# Side-chain swaps in a minibinder against a Pseudomonas TIGR02444 family protein

The target is a TIGR02444 family protein from Pseudomonas.

Target sequence: MNELQQVEAGVMLRRFAEGVYEQPGVEPLLLDLQDNHGCDVLLLLYACWLGQRREAASFSRWEAIVDWHWPWQAQVVTPLRTARRFLKGREDSADLYVKVKGCELEAELLQLERLASHDRGEALDIRRDDSVEEQLAACCDAQGIELSAALRGRLDRLAVLAAPL

Starting binder sequence: DRLAERRRAMLRTRVDNLLDSADDRISELRARLRRDGDDSDDADEIRAEIARLRAQEGRLEALMGIIDSADPEQLAELQAGEAVFREALQ

Predicted starting complex, target first:
Amino acid sequence: MNELQQVEAGVMLRRFAEGVYEQPGVEPLLLDLQDNHGCDVLLLLYACWLGQRREAASFSRWEAIVDWHWPWQAQVVTPLRTARRFLKGREDSADLYVKVKGCELEAELLQLERLASHDRGEALDIRRDDSVEEQLAACCDAQGIELSAALRGRLDRLAVLAAPL
Amino acid sequence: DRLAERRRAMLRTRVDNLLDSADDRISELRARLRRDGDDSDDADEIRAEIARLRAQEGRLEALMGIIDSADPEQLAELQAGEAVFREALQ
Repeated sequence: MNELQQVEAGVMLRRFAEGVYEQPGVEPLLLDLQDNHGCDVLLLLYACWLGQRREAASFSRWEAIVDWHWPWQAQVVTPLRTARRFLKGREDSADLYVKVKGCELEAELLQLERLASHDRGEALDIRRDDSVEEQLAACCDAQGIELSAALRGRLDRLAVLAAPL
Repeated sequence: DRLAERRRAMLRTRVDNLLDSADDRISELRARLRRDGDDSDDADEIRAEIARLRAQEGRLEALMGIIDSADPEQLAELQAGEAVFREALQ
């Protein structure tokens, strides 16, 4: 896979995620999945993207994605969030707060683009008619999250809301 | 070893997300008090909700401490359990 194809995949995934996030009801649903079920929002968006492209990711592929993604969250995103929360509401550092908040967003968007490039190394997985719902469930399983009836219902709703415009 | 550290990082991120959501909610409620005034019909309810969210933040910070000191078996139990998160979010 050449560098141009990797850059295009990153741009396409980012655009997909932005489009999904703008759908009515998606942002509150993703926050609910994050806060009440411990789901990583970036990985959920990727699962939606794979399912709509009819790309089946095996459990081992999802495990590799989760293992690769985690250090970025722990070493880049979390420290920036900690700094942002400390700076919030401090008049003498309001400009710094805005810059750190921007860095946090950029770190998340960059990781989304990097994910598309990273995972394409396993592009030889056998394609199947896996639904978005099945990819979302596999994603949560790989994160170590138990699939309760409540969680599955919310994932099914996300699959509906993430459908192409 | 590596699995335990991944679990710890995932649990820390989950608590961090909950702290961020509580902080955002408190900020929204404080902005509403400023606009509506301290004597509005809803002011007492808004202040009670802020107090509840502050208590929630305290419990989440305590949970973060538990996660930071947990051994691998305890991390697995925390990752599998929802009761500890439900209790912290009350």

All structures and effects on binding described here are computed rather than measured, and each outcome reflects how a prediction rates the interface.

1. The swap A9I is predicted to be severely damaging. In the starting design, A9 on the binder's first helix rests against target W70, whereas the isoleucine mutant cannot be placed on the target with confidence. A side chain that branches close to the backbone may fit poorly at this point on the helix. The starting design remains the incumbent, the best design so far.

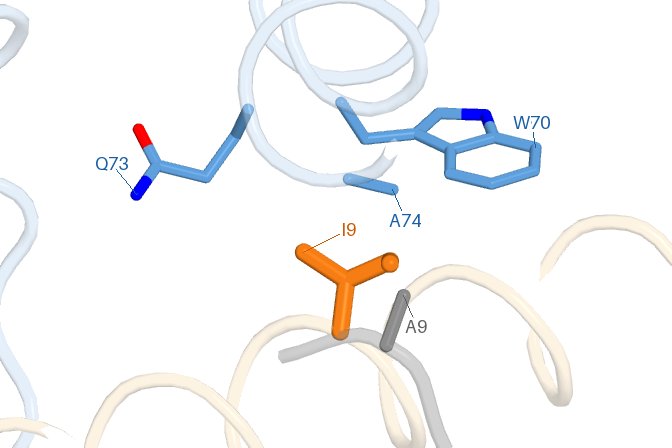
Binder swap A9I beside target W70, Q73 and A74, with the old side chain in gray, the new one in orange and target residues in blue. Here and below, any dashes link polar atoms that lie close in one sampled model; some don't hold up in repeat predictions, and the text doesn't count them.

2. The N17E mutant scores far below the incumbent and is dropped. Binder N17 lies against target Q34 and hydrogen bonds to R81; with glutamate, no reliable complex emerges. Although an acid could pair with R81, this one is longer than asparagine and brings a negative charge near target D35, either of which may upset the fit.

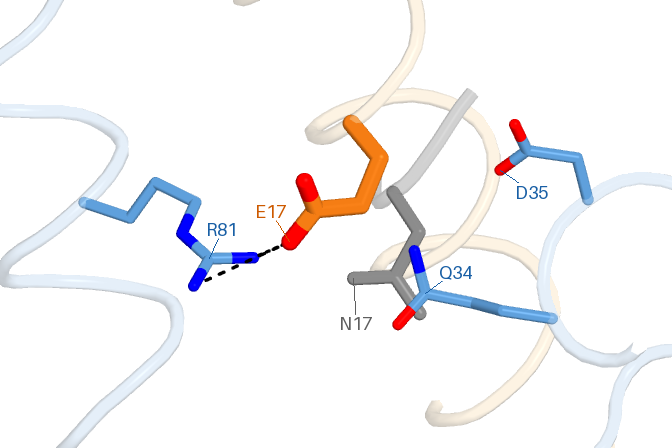
Binder swap N17E with target Q34, D35 and R81.

3. With D16E, S21T and D24N together, predicted affinity is higher. Binder E16 keeps the contact with target T78 and the salt bridge to R85, packs against R81 instead of pairing with its charge, and adds a hydrogen bond to T82. Binder T21 retains the hydrogen bond to target D35 and adds packing, while N24 replaces a salt bridge to target K88 with a hydrogen bond. Nearby, binder T13 gains a hydrogen bond to target T78, and binder D23 leaves target K88 to take over the R85 salt bridge from binder D20. No single swap can be credited, and all three pass into the new incumbent.

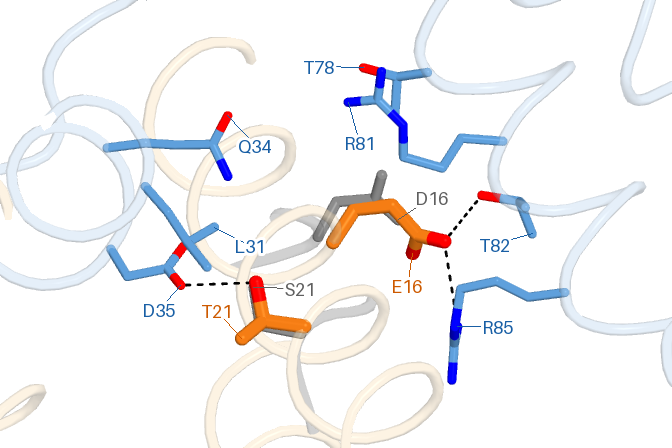
Binder swaps D16E and S21T with target L31, Q34, D35, T78, R81, T82 and R85.

4. Predicted affinity is far lower for M10Q, so methionine stays. Binder M10 nestles against target W70 and Q143, but the mutant has no dependable binding arrangement. Glutamine has nearly the reach of methionine, which suggests that the difficulty lies in putting a polar amide beside the tryptophan ring.

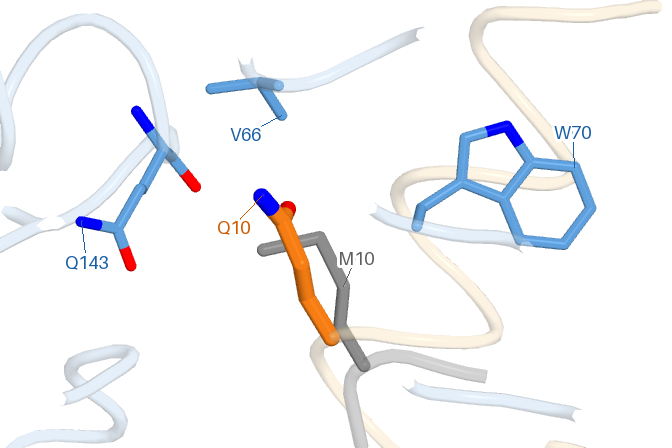
Binder swap M10Q near target V66, W70 and Q143.

5. The L18I mutant scores above the incumbent and replaces it. Leucine and isoleucine both lie against target D35, so the direct contact changes little. One helical turn away, however, binder R14 gains a hydrogen bond to the backbone of that same aspartate. The altered shape may help this stretch of helix settle against the target.

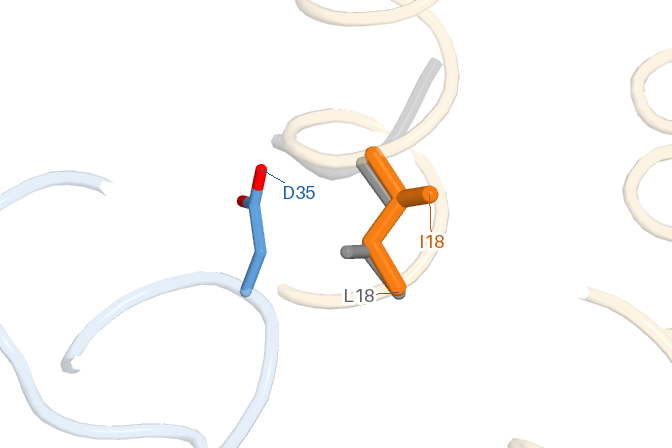
Binder swap L18I next to target D35.

6. Lengthening an acid through D20E is predicted to be highly damaging. Binder D20 fits against target R81 and R85 and forms a salt bridge with R84, while E20 keeps only the bridge. Target R85 also changes its charged partner from binder E16 to E57. Since the swap preserves charge, the close fit of the shorter side chain probably matters. Aspartate is retained.

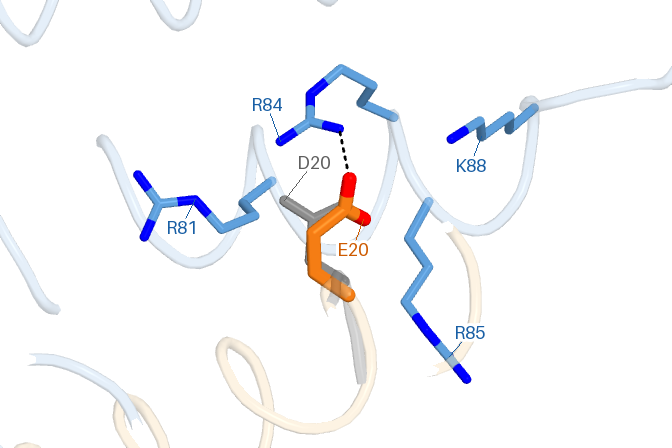
Binder swap D20E among target R81, R84, R85 and K88.

7. With L19Y, the design scores far below the incumbent. Binder L19 leans on target R85, whose long side chain offers a hydrocarbon surface as well as a charge. The mutant's placement is too uncertain for contacts to be read, though a large, rigid ring may be hard to accommodate here. The swap is set aside.

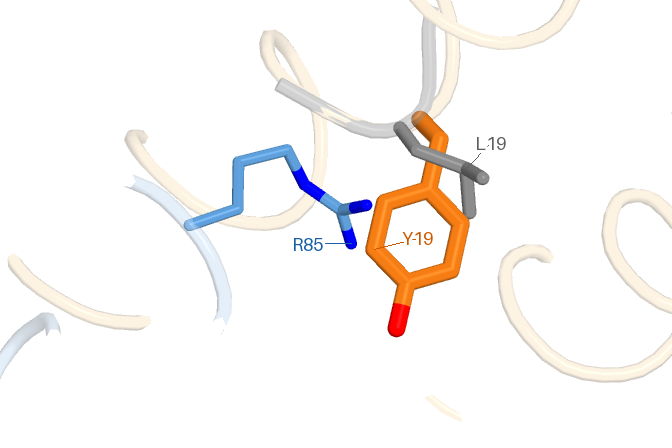
Binder swap L19Y beside target R85, with the mutant laid onto the earlier design's pose.

8. The swap E16V is predicted to be advantageous and is carried forward. Valine gives up glutamate's hydrogen bonds to target T82 and its salt bridge to R85, yet still packs against T78 and R81. Binder M10 and T13 gain contact with target W70 as binder A9 eases away. Compact nonpolar packing seems to be worth more here than the polar links, perhaps because valine costs less to strip of water.

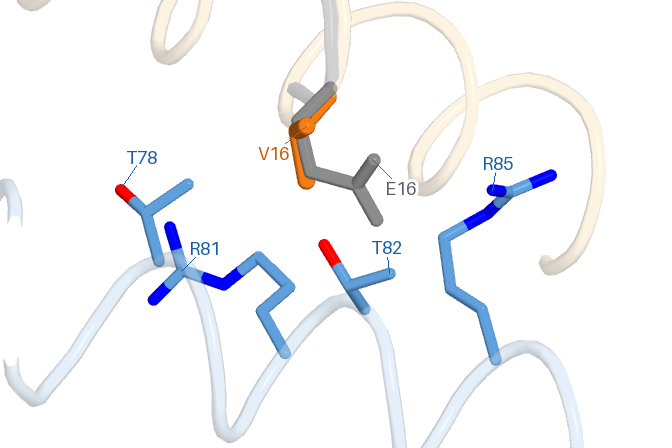
Binder swap E16V with target T78, R81, T82 and R85.

9. The T21R mutant scores about level with the incumbent. Binder T21 hydrogen bonds to target D35, whereas arginine forms a salt bridge with it and reaches target L31. Binder T13 meanwhile loses touch with target Q73. The new ion pair may only repay the cost of ordering a flexible side chain, and threonine stays.

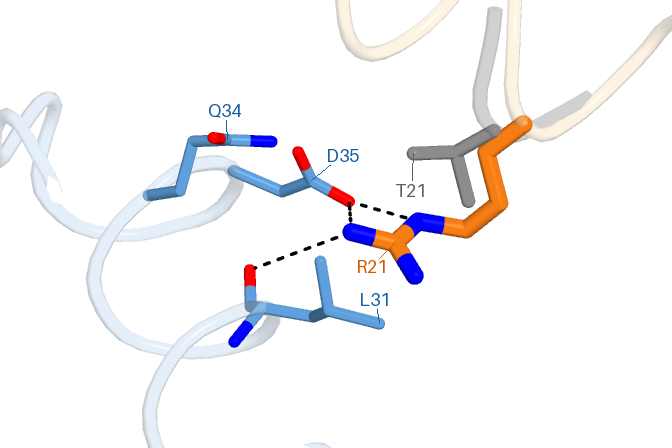
Binder swap T21R near target L31, Q34 and D35.

10. Combining R14E, V16T and D20Q gives much lower predicted affinity, and none is kept. In the incumbent, R14 hydrogen bonds to the backbone of target D35 and N36, V16 rests on target T78 and R81, and D20 pairs with target R84. The mutant yields no trustworthy complex. It removes hydrogen bond donors, makes a nonpolar contact polar and neutralizes an acid all at once, so the harm cannot be apportioned.

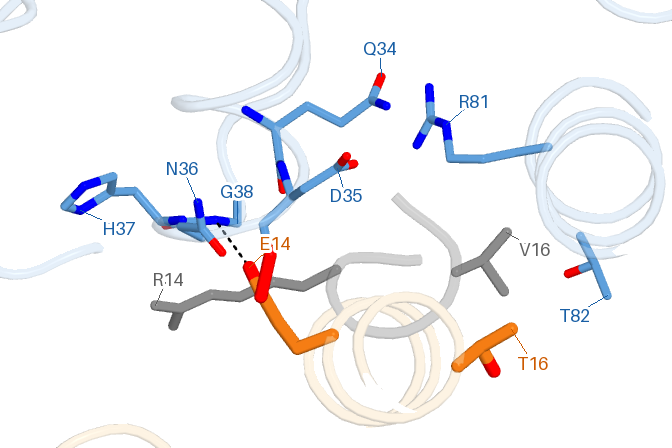
Binder swaps R14E and V16T with target Q34, D35, N36, H37, G38, R81 and T82.

11. The swap D23V is predicted to be tolerated, without a gain that would displace the incumbent. Binder D23 forms a salt bridge with target R85, and valine packs against that arginine instead. The arginine loses its contact with binder D20 but finds a charged partner in binder E61, which may compensate for the missing acid.

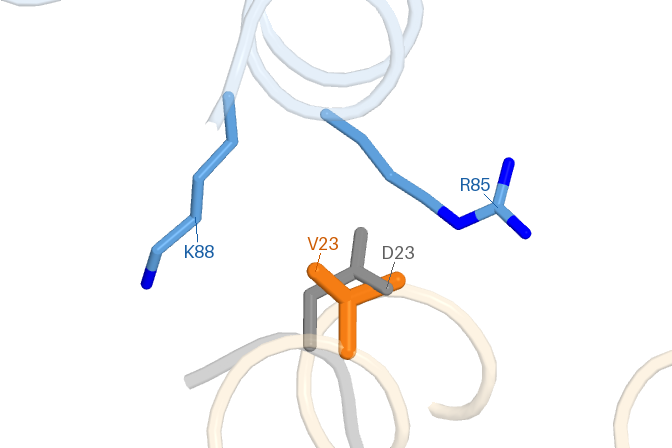
Binder swap D23V beside target R85 and K88.

12. Predicted affinity is higher with Q79M, on the binder's third helix, and this mutant becomes the incumbent. Glutamine only grazes target Q143, and methionine likewise just brushes Q143 and G144. Binder M10, however, gains packing against target I145, while binder T13 loses contact with target Q73. The benefit may be indirect, arising from more nonpolar surroundings for M10.

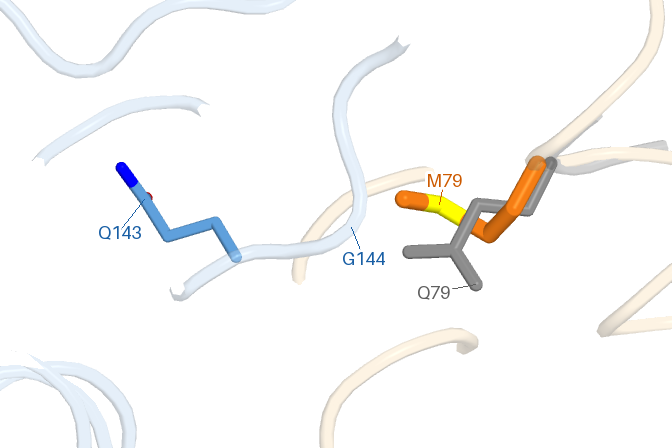
Binder swap Q79M near target Q143 and G144.

13. On the second helix, E57Q leaves predicted affinity essentially unchanged. Both glutamate and glutamine make only glancing contact with target R85. The charge at this peripheral position appears to contribute little, and the incumbent keeps E57.

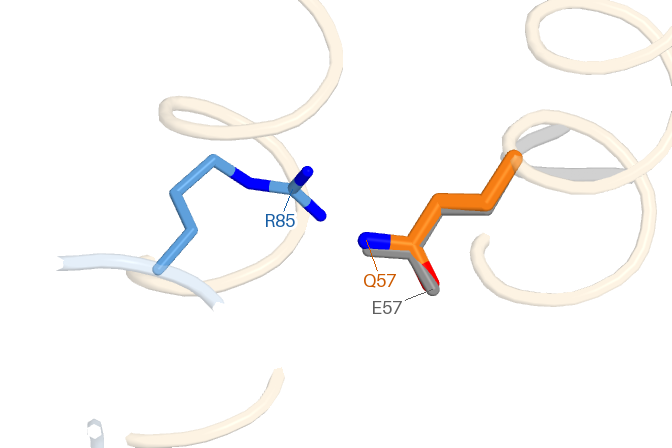
Binder swap E57Q with target R85.

14. The M10Y mutant scores below the incumbent and is discarded. Methionine contacts target W70, Q143 and I145; tyrosine leaves these to lie against G38 and hydrogen bond to its backbone. Binder R14 loses its links to target D35 and H37, and binder T13 shifts from target W70 to Q73. Gains elsewhere, including a salt bridge from binder R2 to target D67, apparently cannot make up for a ring that misses methionine's site.

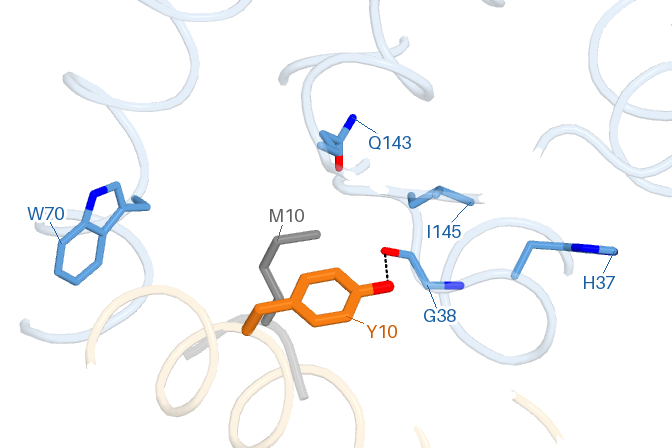
Binder swap M10Y among target H37, G38, W70, Q143 and I145.

15. The swap M79L is predicted to be tolerated but brings no advantage, so M79 remains. Leucine skims target Q143 and G144 just as methionine does. This edge of the interface seems to accept either nonpolar shape.

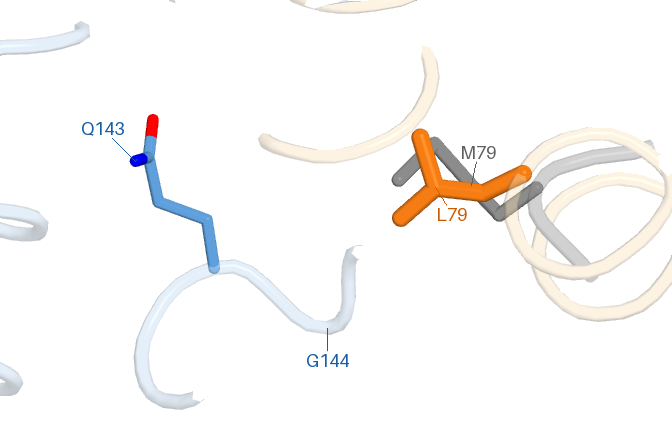
Binder swap M79L beside target Q143 and G144.

16. Together, M10I, I18L and L89F are predicted to be damaging, and the incumbent stands. Binder I10 keeps target W70 but loses Q143 and I145. Binder L18 still rests on target D35, and F89, on the fourth helix, lightly brushes target D35 as well as N36. Binder R6 loses its packing against target V66 and W70, and binder R14 its hydrogen bond to target D35. Reduced packing around position 10 and the return to L18 are both plausible causes, but this mutant cannot separate them.

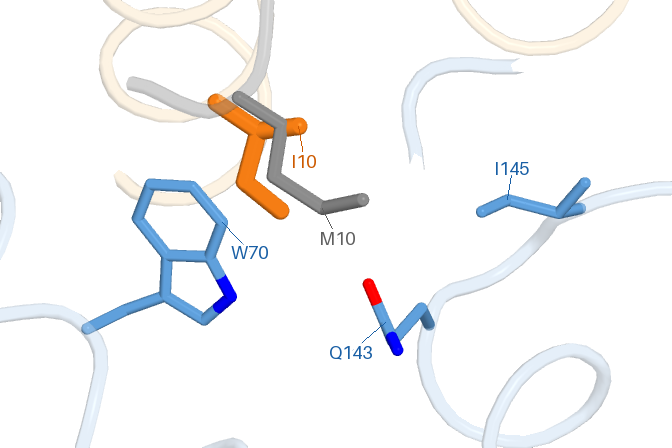
Binder swap M10I with target W70, Q143 and I145.

17. With A9W, the design scores on a par with the incumbent, which keeps alanine. Binder A9 by now scarcely reaches target W70 and A74, while tryptophan packs against both and against P71. The added contact brings no predicted gain. Bulk alone is therefore unlikely to explain the A9I result, which may reflect branching or the different design in which it was made.

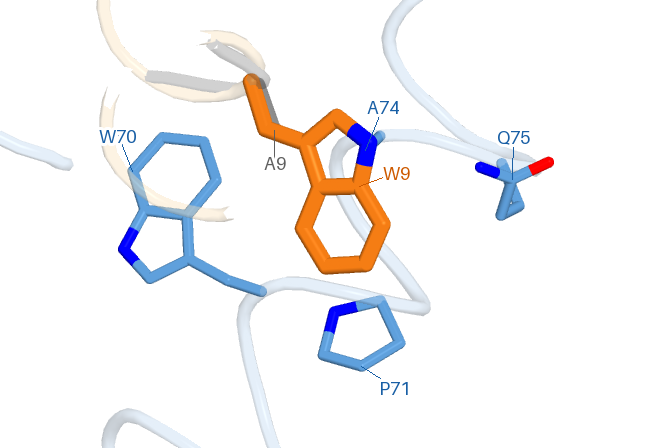
Binder swap A9W near target W70, P71, A74 and Q75.

18. Predicted affinity is about the same for T13S, and the swap is not adopted. Binder T13 touches target W70 and hydrogen bonds to T78, whereas serine keeps only the W70 contact. Neither that hydrogen bond nor threonine's methyl group appears essential.

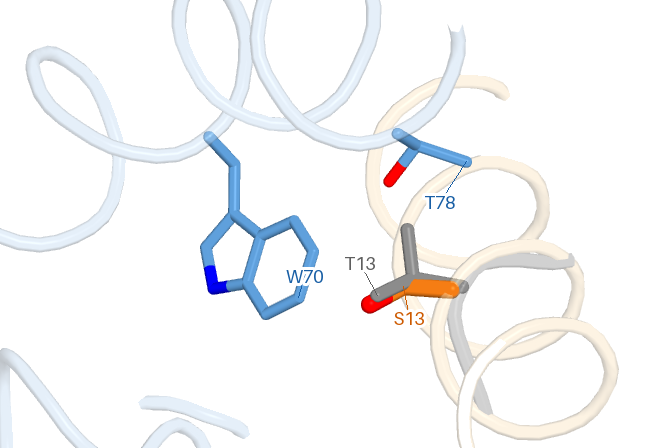
Binder swap T13S beside target W70 and T78.

The best design overall is mutant 12, which carries D16V, L18I, S21T, D24N and Q79M relative to the start. It scores far above the starting design, and its interface is predicted with confidence.

Final binder sequence: DRLAERRRAMLRTRVVNILDTADNRISELRARLRRDGDDSDDADEIRAEIARLRAQEGRLEALMGIIDSADPEQLAELMAGEAVFREALQ

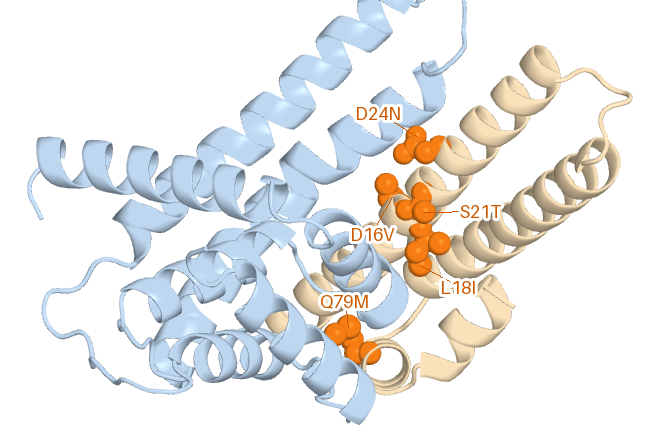
The whole final complex, with the target in pale blue, the binder in pale orange and side chains that differ from the start as orange spheres.

The predictions favor a binder that meets this target mainly through one helix. Toward one end, they favor a flexible, nonpolar methionine at position 10 against target W70, Q143 and I145, with binder R6 alongside pairing with target D67. In the middle, the favored design has R14 bonding to the target backbone at D35 and N36, a neutral N17 against target Q34 and R81, and branched nonpolar residues at positions 16 and 18. Farther along, the short acid D20 pairs with target R84 and joins binder L19 against target R85. Away from this helix, methionine or leucine is preferred at position 79.

Binder positions 13, 21, 23 and 57 accept the alternatives tried, and position 9 accepts tryptophan. The predictions argue against isoleucine at 9, glutamine or tyrosine at 10, glutamate at 17 or 20, and tyrosine at 19. Although the target surface is rich in charge, a close side-chain fit appears to count for more than additional salt bridges.